Engineer: The target is the phage replisome organiser N-terminal domain-containing protein from Bacillota.

Target sequence: MKDIFWIKLDSGFYQNRKIRKIVQSENGYVKVAVWINLLCIAGNTNDNGLLFFSSKEPYSVELLAEEMRLSEDFIRESIALFEKREMIEIENNVWAIKNWEKYQNIGKMAAVREYNKMKKREERARRKESLALRNLSKTSPKSQATE

Starting minibinder: SLTDDQVRAAIEYAYANDEVEVSADDGDVNLDSVSKSGEEPTDEDLEAASEDVEEVRKQVDKLDLPPERKEVIFLLLVVAIALGRKAEKRRKAQ

Structure prediction before any mutation:
């Protein structure tokens, strides 16, 4: 499973009549876990609730099933139920969270965490480069000859 | 899966907070408080949540997943259940 981005769970989440109806279905709690994962994905995508695996590839039943390690049949059933309950929309094979505005803070937190990860990678790269330059100083510079 | 003591701690944690951020990375589960409420569940609240939690345990245990992934899914659901039960209690009191 890819990294699960941060989501906010608040008092309104479980009280949603649609979520309570999902829980009543067969293996309904696992379907709620799928729903939470979709919210995290939409936050990471950060494009008005759209669900993309990468910048040019929308999520699919196969991709989500592989990522969550659940059967394709179960994911297909879950997605169909979410669409029936108007929790998601599907147009031209692109999934989108309906009423995404009520979840918008999720994407902000994911972006902040990604920025922090990028800064840490940059710091490690600078440290590695500095060490390499220090080693060259020890062996004598030969800038025009080092190639 | 989580032990009964870990489940109770998760429920108590959810009651103490109005909003929680939940994440999992390579089997590590992180809970970050966003807004504290300072509430504690009653014994009745714990018992009621335990019924839902046992159903979640049955459903998650059937999955063909590594144990650490099951624990992440289980923890997310326990926290979500507890937050929802707290909210239901508050609405009925209004």
């Amino acid at each position: 499973m890819k990294d699960i981005f941060w989501i906010k769970l608040d008092s309104g989440f479980y009280q949603n009549r649609k979520i309570r109806k999902i829980v009543q279905s067969e293996n309904g709690y696992v379907k709620v876990a799928v729903w939470i994962n979709l919210l995290c994905i939409a936050g990471n995508t950060n494009d008005n609730g759209l669900l993309f695996f990468s910048s040019k590839e929308p999520y699919s039943v196969e991709l989500l099933a592989e990522e969550m390690r659940l059967s394709e049949d179960f994911i297909r059933e879950s997605i169909a139920l979410f669409e029936k309950r108007e929790m998601i929309e599907i147009e031209n094979n692109v999934w989108a969270i309906k009423n995404w505005e009520k979840y918008q803070n999720i994407g902000k937190m994911a972006a902040v965490r990604e920025y922090n990860k990028m800064k840490k990678r940059e710091e490690r790269a600078r440290r590695k480069e500095s060490l390499a330059l220090r080693n060259l100083s020890k062996t004598s510079p030969k800038s025009q000859a080092t190639e | 899966s989580l032990t009964d003591d870990q489940v109770r701690a998760a429920i108590e944690y959810a009651y103490a907070n109005d909003e929680v951020e939940v994440s999992a990375d390579d089997g590590d589960v992180n809970l970050d408080s966003v807004s504290k409420s300072g509430e504690e569940p009653t014994d009745e609240d714990l018992e009621a949540a335990s019924e839902d939690v046992e159903e979640v345990r049955k459903q998650v245990d059937k999955l063909d997943l590594p144990p650490e992934r099951k624990e992440v899914i289980f923890l997310l659901l326990v926290v979500a259940i507890a937050l929802g039960r707290k909210a239901e209690k508050r609405r009925k009191a209004q």

Analyst: All structures and outcomes here are computed predictions, not measurements.

Engineer: The first variant swaps binder Glu19 to Pro and Leu77 to Met. Glu19, on strand 1, lies against the target's like-charged Asp10; Leu77, on helix 3, meets target Tyr29 and Val32. Which way does binding move?

Analyst: Downward, by prediction. Met77 keeps both partners, Pro19 has no stable contact, and the binder sits differently. Proline may distort the strand, though neither swap is isolated.

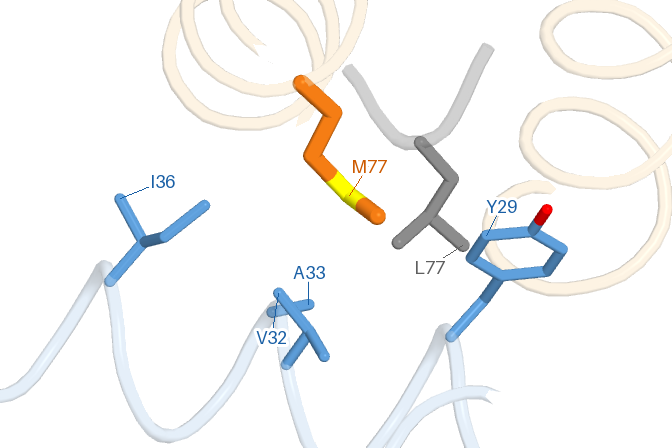
Leu77 to Met near target Tyr29 and Val32, with the old side chain gray, the new orange and target residues blue. Here and below, any dashes link polar atoms that lie close in one sampled model; the text follows the consensus of the predictions, so the two can differ.

Engineer: Val56, on helix 2, rests against target Tyr29. Is Val56 to Ala neutral?

Analyst: Yes, it is predicted to be. Alanine still reaches Tyr29, so valine's extra bulk seems dispensable.

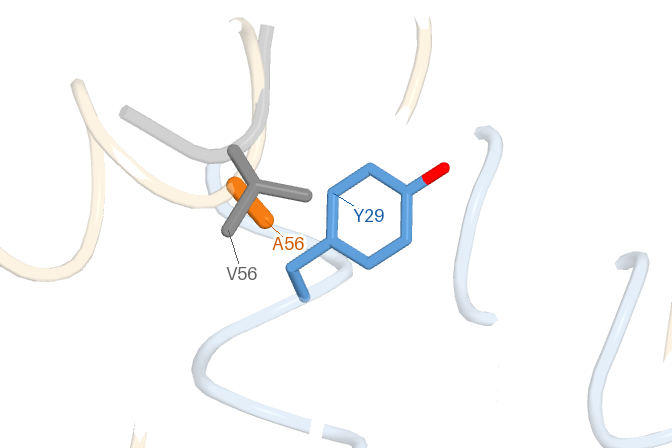
Val56 to Ala beside target Tyr29.

Engineer: On strand 1, Val22 pairs backbones with target Ile7 and touches Leu9, while binder Asp25 sits near target Asp3. Is Val22 to Arg with Asp25 to Tyr worth pursuing?

Analyst: No, predicted binding is worse, and no reliable arrangement of the complex emerges. Arginine's charge may suit that hydrophobic spot poorly, but the tyrosine could contribute.

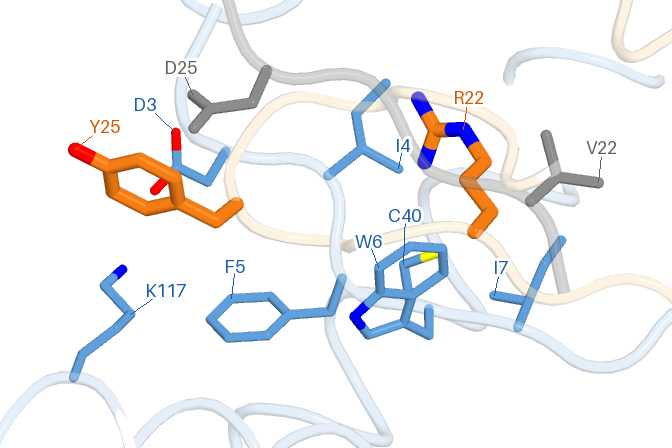
Val22 to Arg and Asp25 to Tyr, overlaid on the parent's pose, near target Asp3 and Ile7.

Engineer: Leu76, on helix 3, grazes target Leu9. Does Leu76 to Ile make a weaker or stronger partner?

Analyst: Neither, as modelled. Ile76 nestles against target Phe5, Ile7, Leu9 and Ile36. Binder Arg69 gains a salt bridge to target Asp3, while binder Ala87 leaves target Ser11. The added contacts bring no evident benefit, so the parent stays.

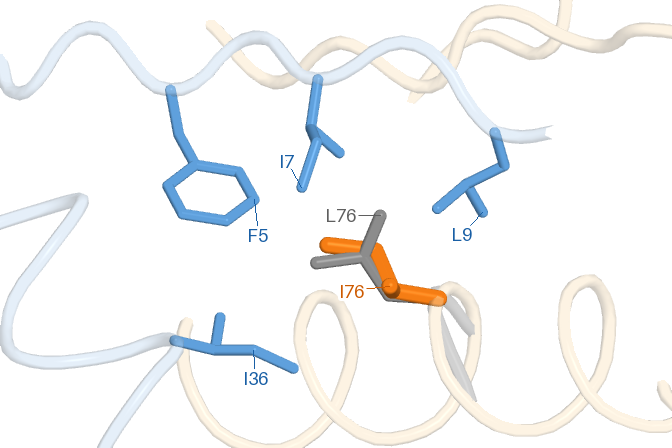
Leu76 to Ile, with the parent overlaid on the new pose, among target Phe5, Ile7, Leu9 and Ile36.

Engineer: Val56 to Ala returns, beside target Tyr29, with Val79 to Ile, where helix 3 touches target Leu9. Stronger than the parent, or weaker?

Analyst: Computed binding is equivalent. Both positions keep their partners, though binder Lys62 loses its hydrogen bond to target Asn27. Since Ala56 alone is neutral, the slightly larger Ile79 also seems tolerated.

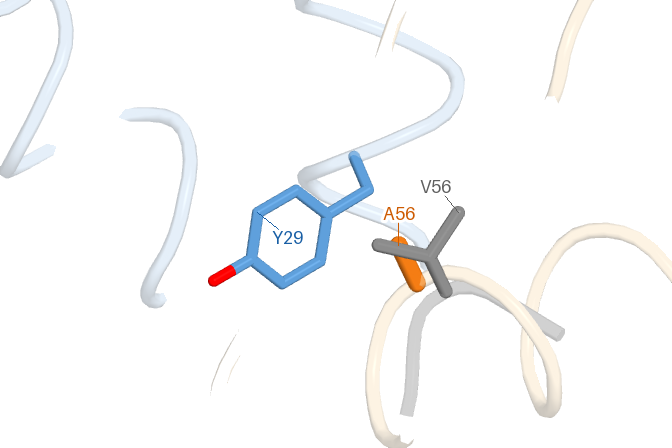
Val56 to Ala against target Tyr29.

Engineer: Val22 lies along target Ile7 and Leu9; binder Glu88, on helix 3, brushes target Gln15. Does Val22 to Glu with Glu88 to Ile strengthen binding?

Analyst: No, predicted binding weakens greatly, and the binder cannot be placed with confidence. Both charges at position 22 now accompany losses, suggesting it needs a nonpolar residue, although each comes with a second swap.

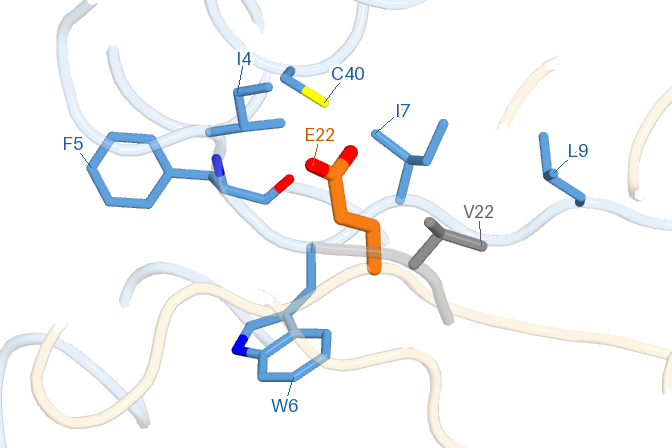
Val22 to Glu, overlaid on the parent's pose, near target Ile7 and Leu9.

Engineer: Asp52, on helix 2, only skims target Tyr14 and Tyr29; binder Arg85, on helix 3, has no lasting contact. Where do Asp52 to Glu and Arg85 to Lys take binding?

Analyst: Upward in the prediction, and this becomes the parent. Glu52 lies against both tyrosines and hydrogen-bonds to each, while Lys85 stays unengaged. Binder Glu19 loses its packing on target Asp10, and binder Lys62 its bond to target Asn27. Glutamate's extra methylene plausibly brings the tyrosine hydroxyls within reach, though the two swaps aren't separated.

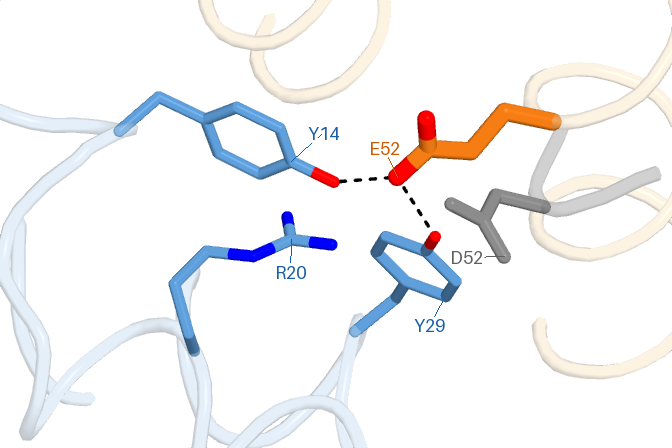
Asp52 to Glu with target Tyr14, Arg20 and Tyr29.

Engineer: Val20, on strand 1, shares a backbone hydrogen bond with target Leu9. Is Val20 to Ile neutral?

Analyst: No, it is predicted to be detrimental. The bond survives, but the binder shifts, perhaps to accommodate the larger side chain.

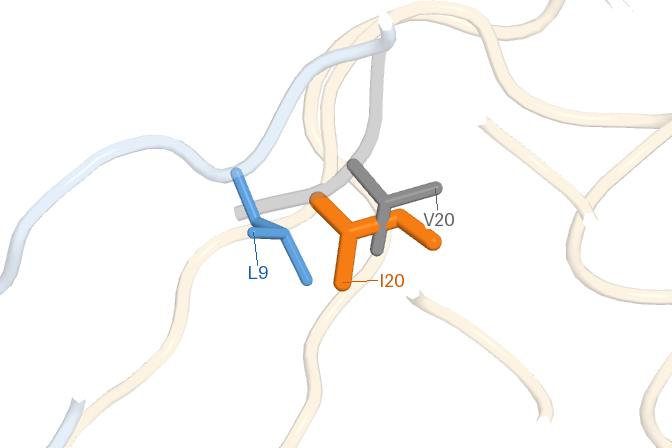
Val20 to Ile beside target Leu9.

Engineer: Glu52 hydrogen-bonds to target Tyr14 and Tyr29. Is Glu52 to Tyr worth pursuing?

Analyst: No, it is expected to bind worse. Tyr52 loses both bonds and merely brushes Tyr29, although binder Val20 gains contact with target Leu9. Taken with the aspartate result, this suggests the site prefers a carboxylate with sufficient reach.

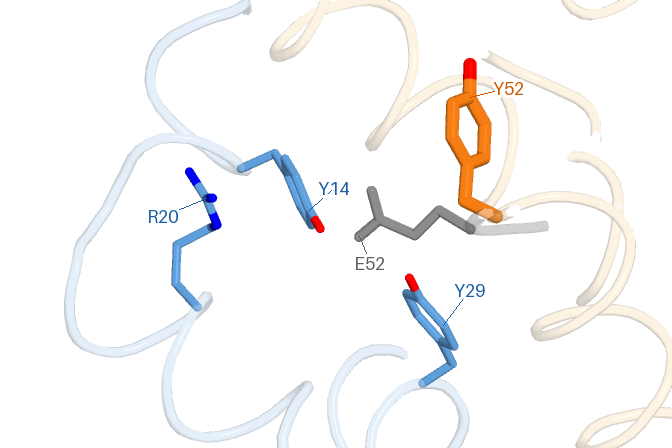
Glu52 to Tyr near target Tyr14, Arg20 and Tyr29.

Engineer: Val20 pairs with target Leu9, and binder Leu31, on strand 2, grazes target Leu131. Do Val20 to Met and Leu31 to Thr make a weaker or stronger partner?

Analyst: Much weaker, as modelled. Met20 keeps the backbone bond, and Thr31 has no persistent contact. That hardly explains so large a drop; crowding at 20 or poorer packing within the binder at 31 are possibilities.

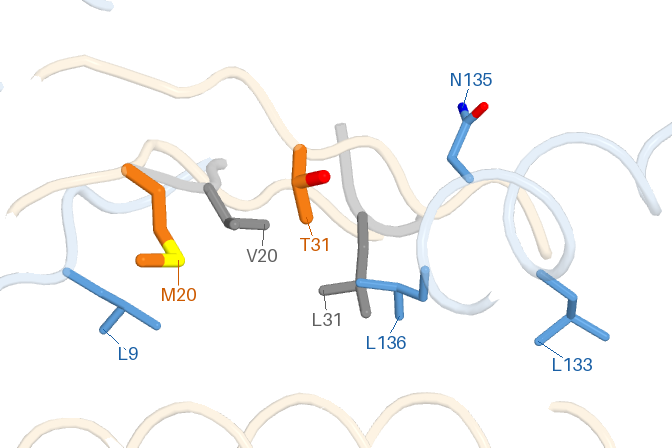
Val20 to Met and Leu31 to Thr, with target Leu9, Leu133 and Leu136.

Engineer: Take Leu31 to Asn alone, at that same light contact with target Leu131. Stronger than the parent, or weaker?

Analyst: A weaker binder, by prediction. Asn31 makes no stable contact and the pose moves. Binder Glu21 and Ile73 pick up target Lys8 and Ala33 respectively, while binder Val22 leaves target Leu9. The effect may be indirect, through the seating of the strands.

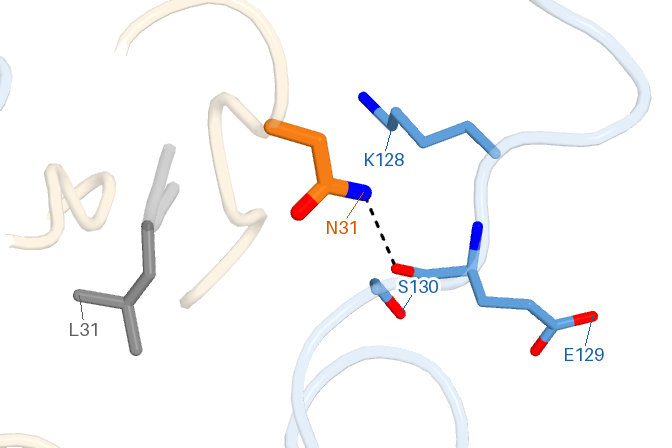
Leu31 to Asn, with the parent overlaid on the new pose, near target Lys128, Glu129 and Ser130.

Engineer: On helix 3, Ile81 touches target Tyr14 and Tyr29, and Leu83 touches target Leu9 and Asp10. Does Ile81 to Lys with Leu83 to Phe strengthen binding?

Analyst: No, computed binding falls sharply. Both positions keep their neighbours and binder Val20 gains target Leu9, but binder Glu52 loses its bond to Tyr14 and its packing on both tyrosines. Lysine might divert the glutamate, or phenylalanine's bulk might unseat the helix.

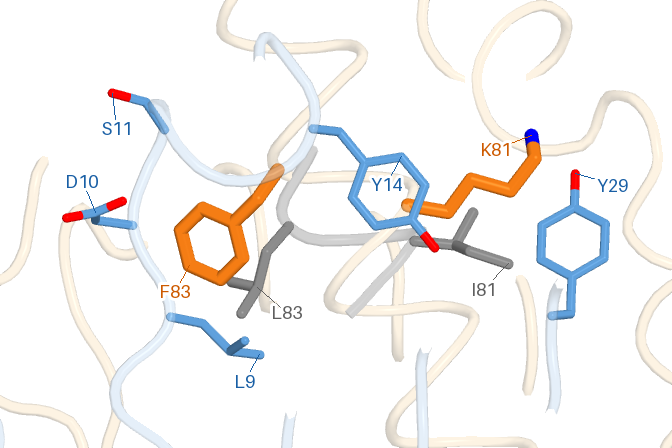
Ile81 to Lys and Leu83 to Phe, with target Leu9, Asp10, Tyr14 and Tyr29.

Engineer: Asp32, on strand 2, touches target Trp6 and forms salt bridges with target Lys117 and Arg121. Which way does Asp32 to Arg move binding?

Analyst: Sharply upward in the prediction, making this the parent. Arg32 keeps Trp6, both salt bridges disappear, and the binder shifts. Arginine can lie favorably against an aromatic ring, which may help, but the contacts alone don't explain the gain.

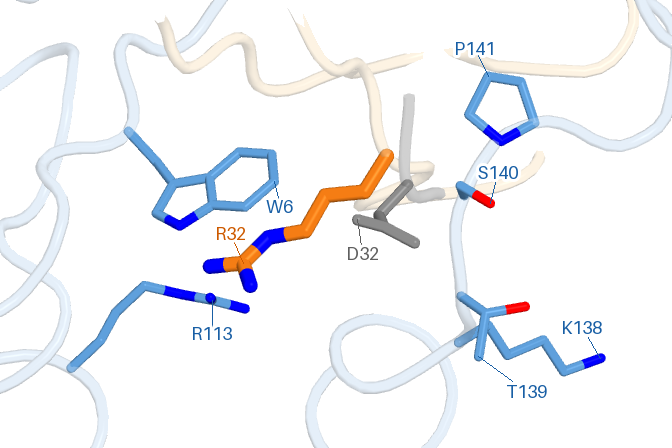
Asp32 to Arg, with the previous parent overlaid on the new pose, near target Trp6 and Arg113.

Engineer: On helix 3, Leu83 meets target Leu9 and Asp10, while Gly84 skims target Ser11 and Gln15. Is Leu83 to Trp with Gly84 to Lys neutral?

Analyst: No, it is predicted to be severely detrimental. Trp83 adds target Ser11 and Phe13; Lys84 touches target Tyr14 and hydrogen-bonds to Tyr29. The binder shifts and gains other contacts, but its Glu52 loses Tyr14 and its Glu55 loses Tyr29. The added bulk probably disrupts helix 2's hold on the tyrosines.

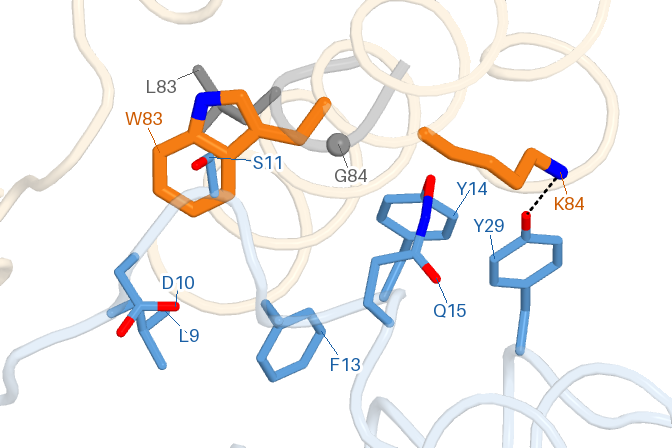
Leu83 to Trp and Gly84 to Lys, with target Leu9, Phe13, Tyr14 and Tyr29.

Engineer: Leu31 now brushes target Trp6; binder Leu75, on helix 3, has no regular target partner. Is Leu31 to Val with Leu75 to Arg worth pursuing?

Analyst: Not for binding, which is modelled as about the same, so the parent stays. The pose shifts, and neither new residue holds a contact. Valine may preserve a nonpolar character at 31 that threonine and asparagine lack.

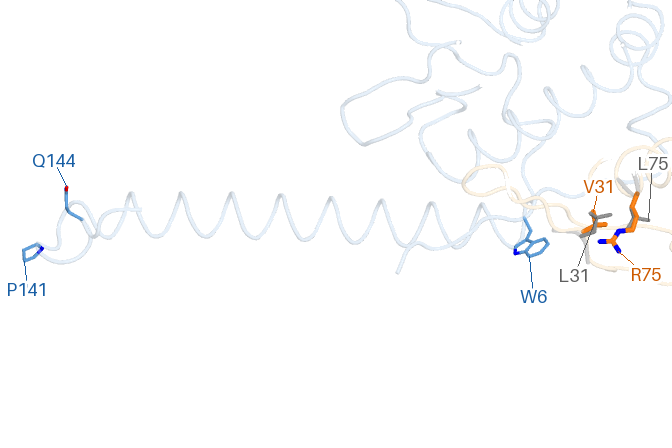
Leu31 to Val and Leu75 to Arg, with target Trp6, Pro141 and Gln144.

Engineer: Asp18, on strand 1, grazes target Leu9 and Asp10; binder Arg32 rests on target Trp6. Do Asp18 to Ser and Arg32 to Glu make a weaker or stronger partner?

Analyst: Far weaker, by prediction. Ser18 remains peripheral, also brushing target Ser11, while Glu32 trades Trp6 for a salt bridge with target Lys108. This fits a preference for arginine over either acid at 32, though Ser18 may share responsibility.

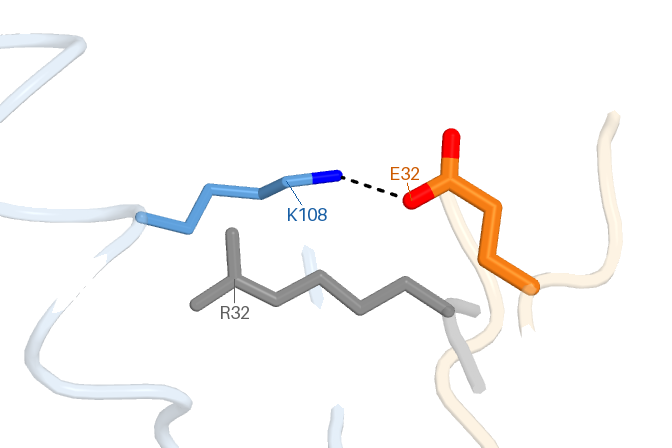
Arg32 to Glu, with the parent overlaid on the new pose, beside target Lys108.

Engineer: Which design comes out best overall?

Analyst: The one carrying Asp32 to Arg, Asp52 to Glu and Arg85 to Lys. It is predicted to bind far better than the start, with a confidently modelled interface.

Its sequence: SLTDDQVRAAIEYAYANDEVEVSADDGDVNLRSVSKSGEEPTDEDLEAASEEVEEVRKQVDKLDLPPERKEVIFLLLVVAIALGKKAEKRRKAQ

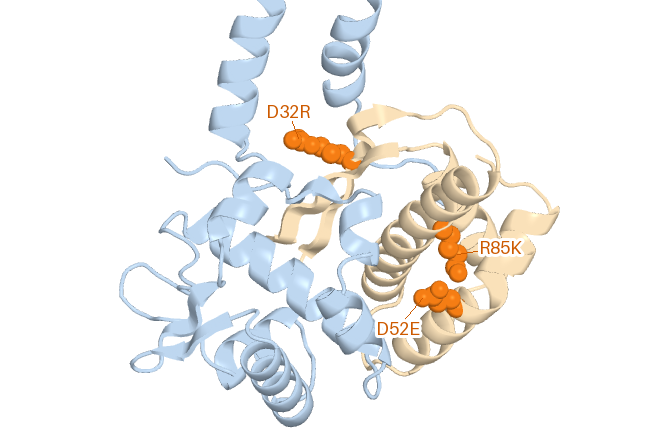
The final complex, with the target pale blue, the binder pale orange and side chains changed from the start as orange spheres.

Engineer: What does this target want from a binder?

Analyst: The predictions favor a strand that pairs with target Ile7 and Leu9, with compact, nonpolar valines at binder positions 20 and 22. On strand 2, they favor arginine at 32, against target Trp6, and a nonpolar residue at 31.

On the helices, they favor Glu52 hydrogen-bonding to target Tyr14 and Tyr29, with hydrophobic binder residues nearby: Ile81 on those tyrosines, Leu77 on target Tyr29 and Val32, and Leu83 on target Leu9. Binder positions 56, 76 and 79 tolerate modest aliphatic swaps.

They disfavor enlarging Val20 or putting tyrosine at 52. Paired swaps also caution against proline at 19, charge at 22, and bulky or charged replacements at 81, 83 and 84, even where those add contacts.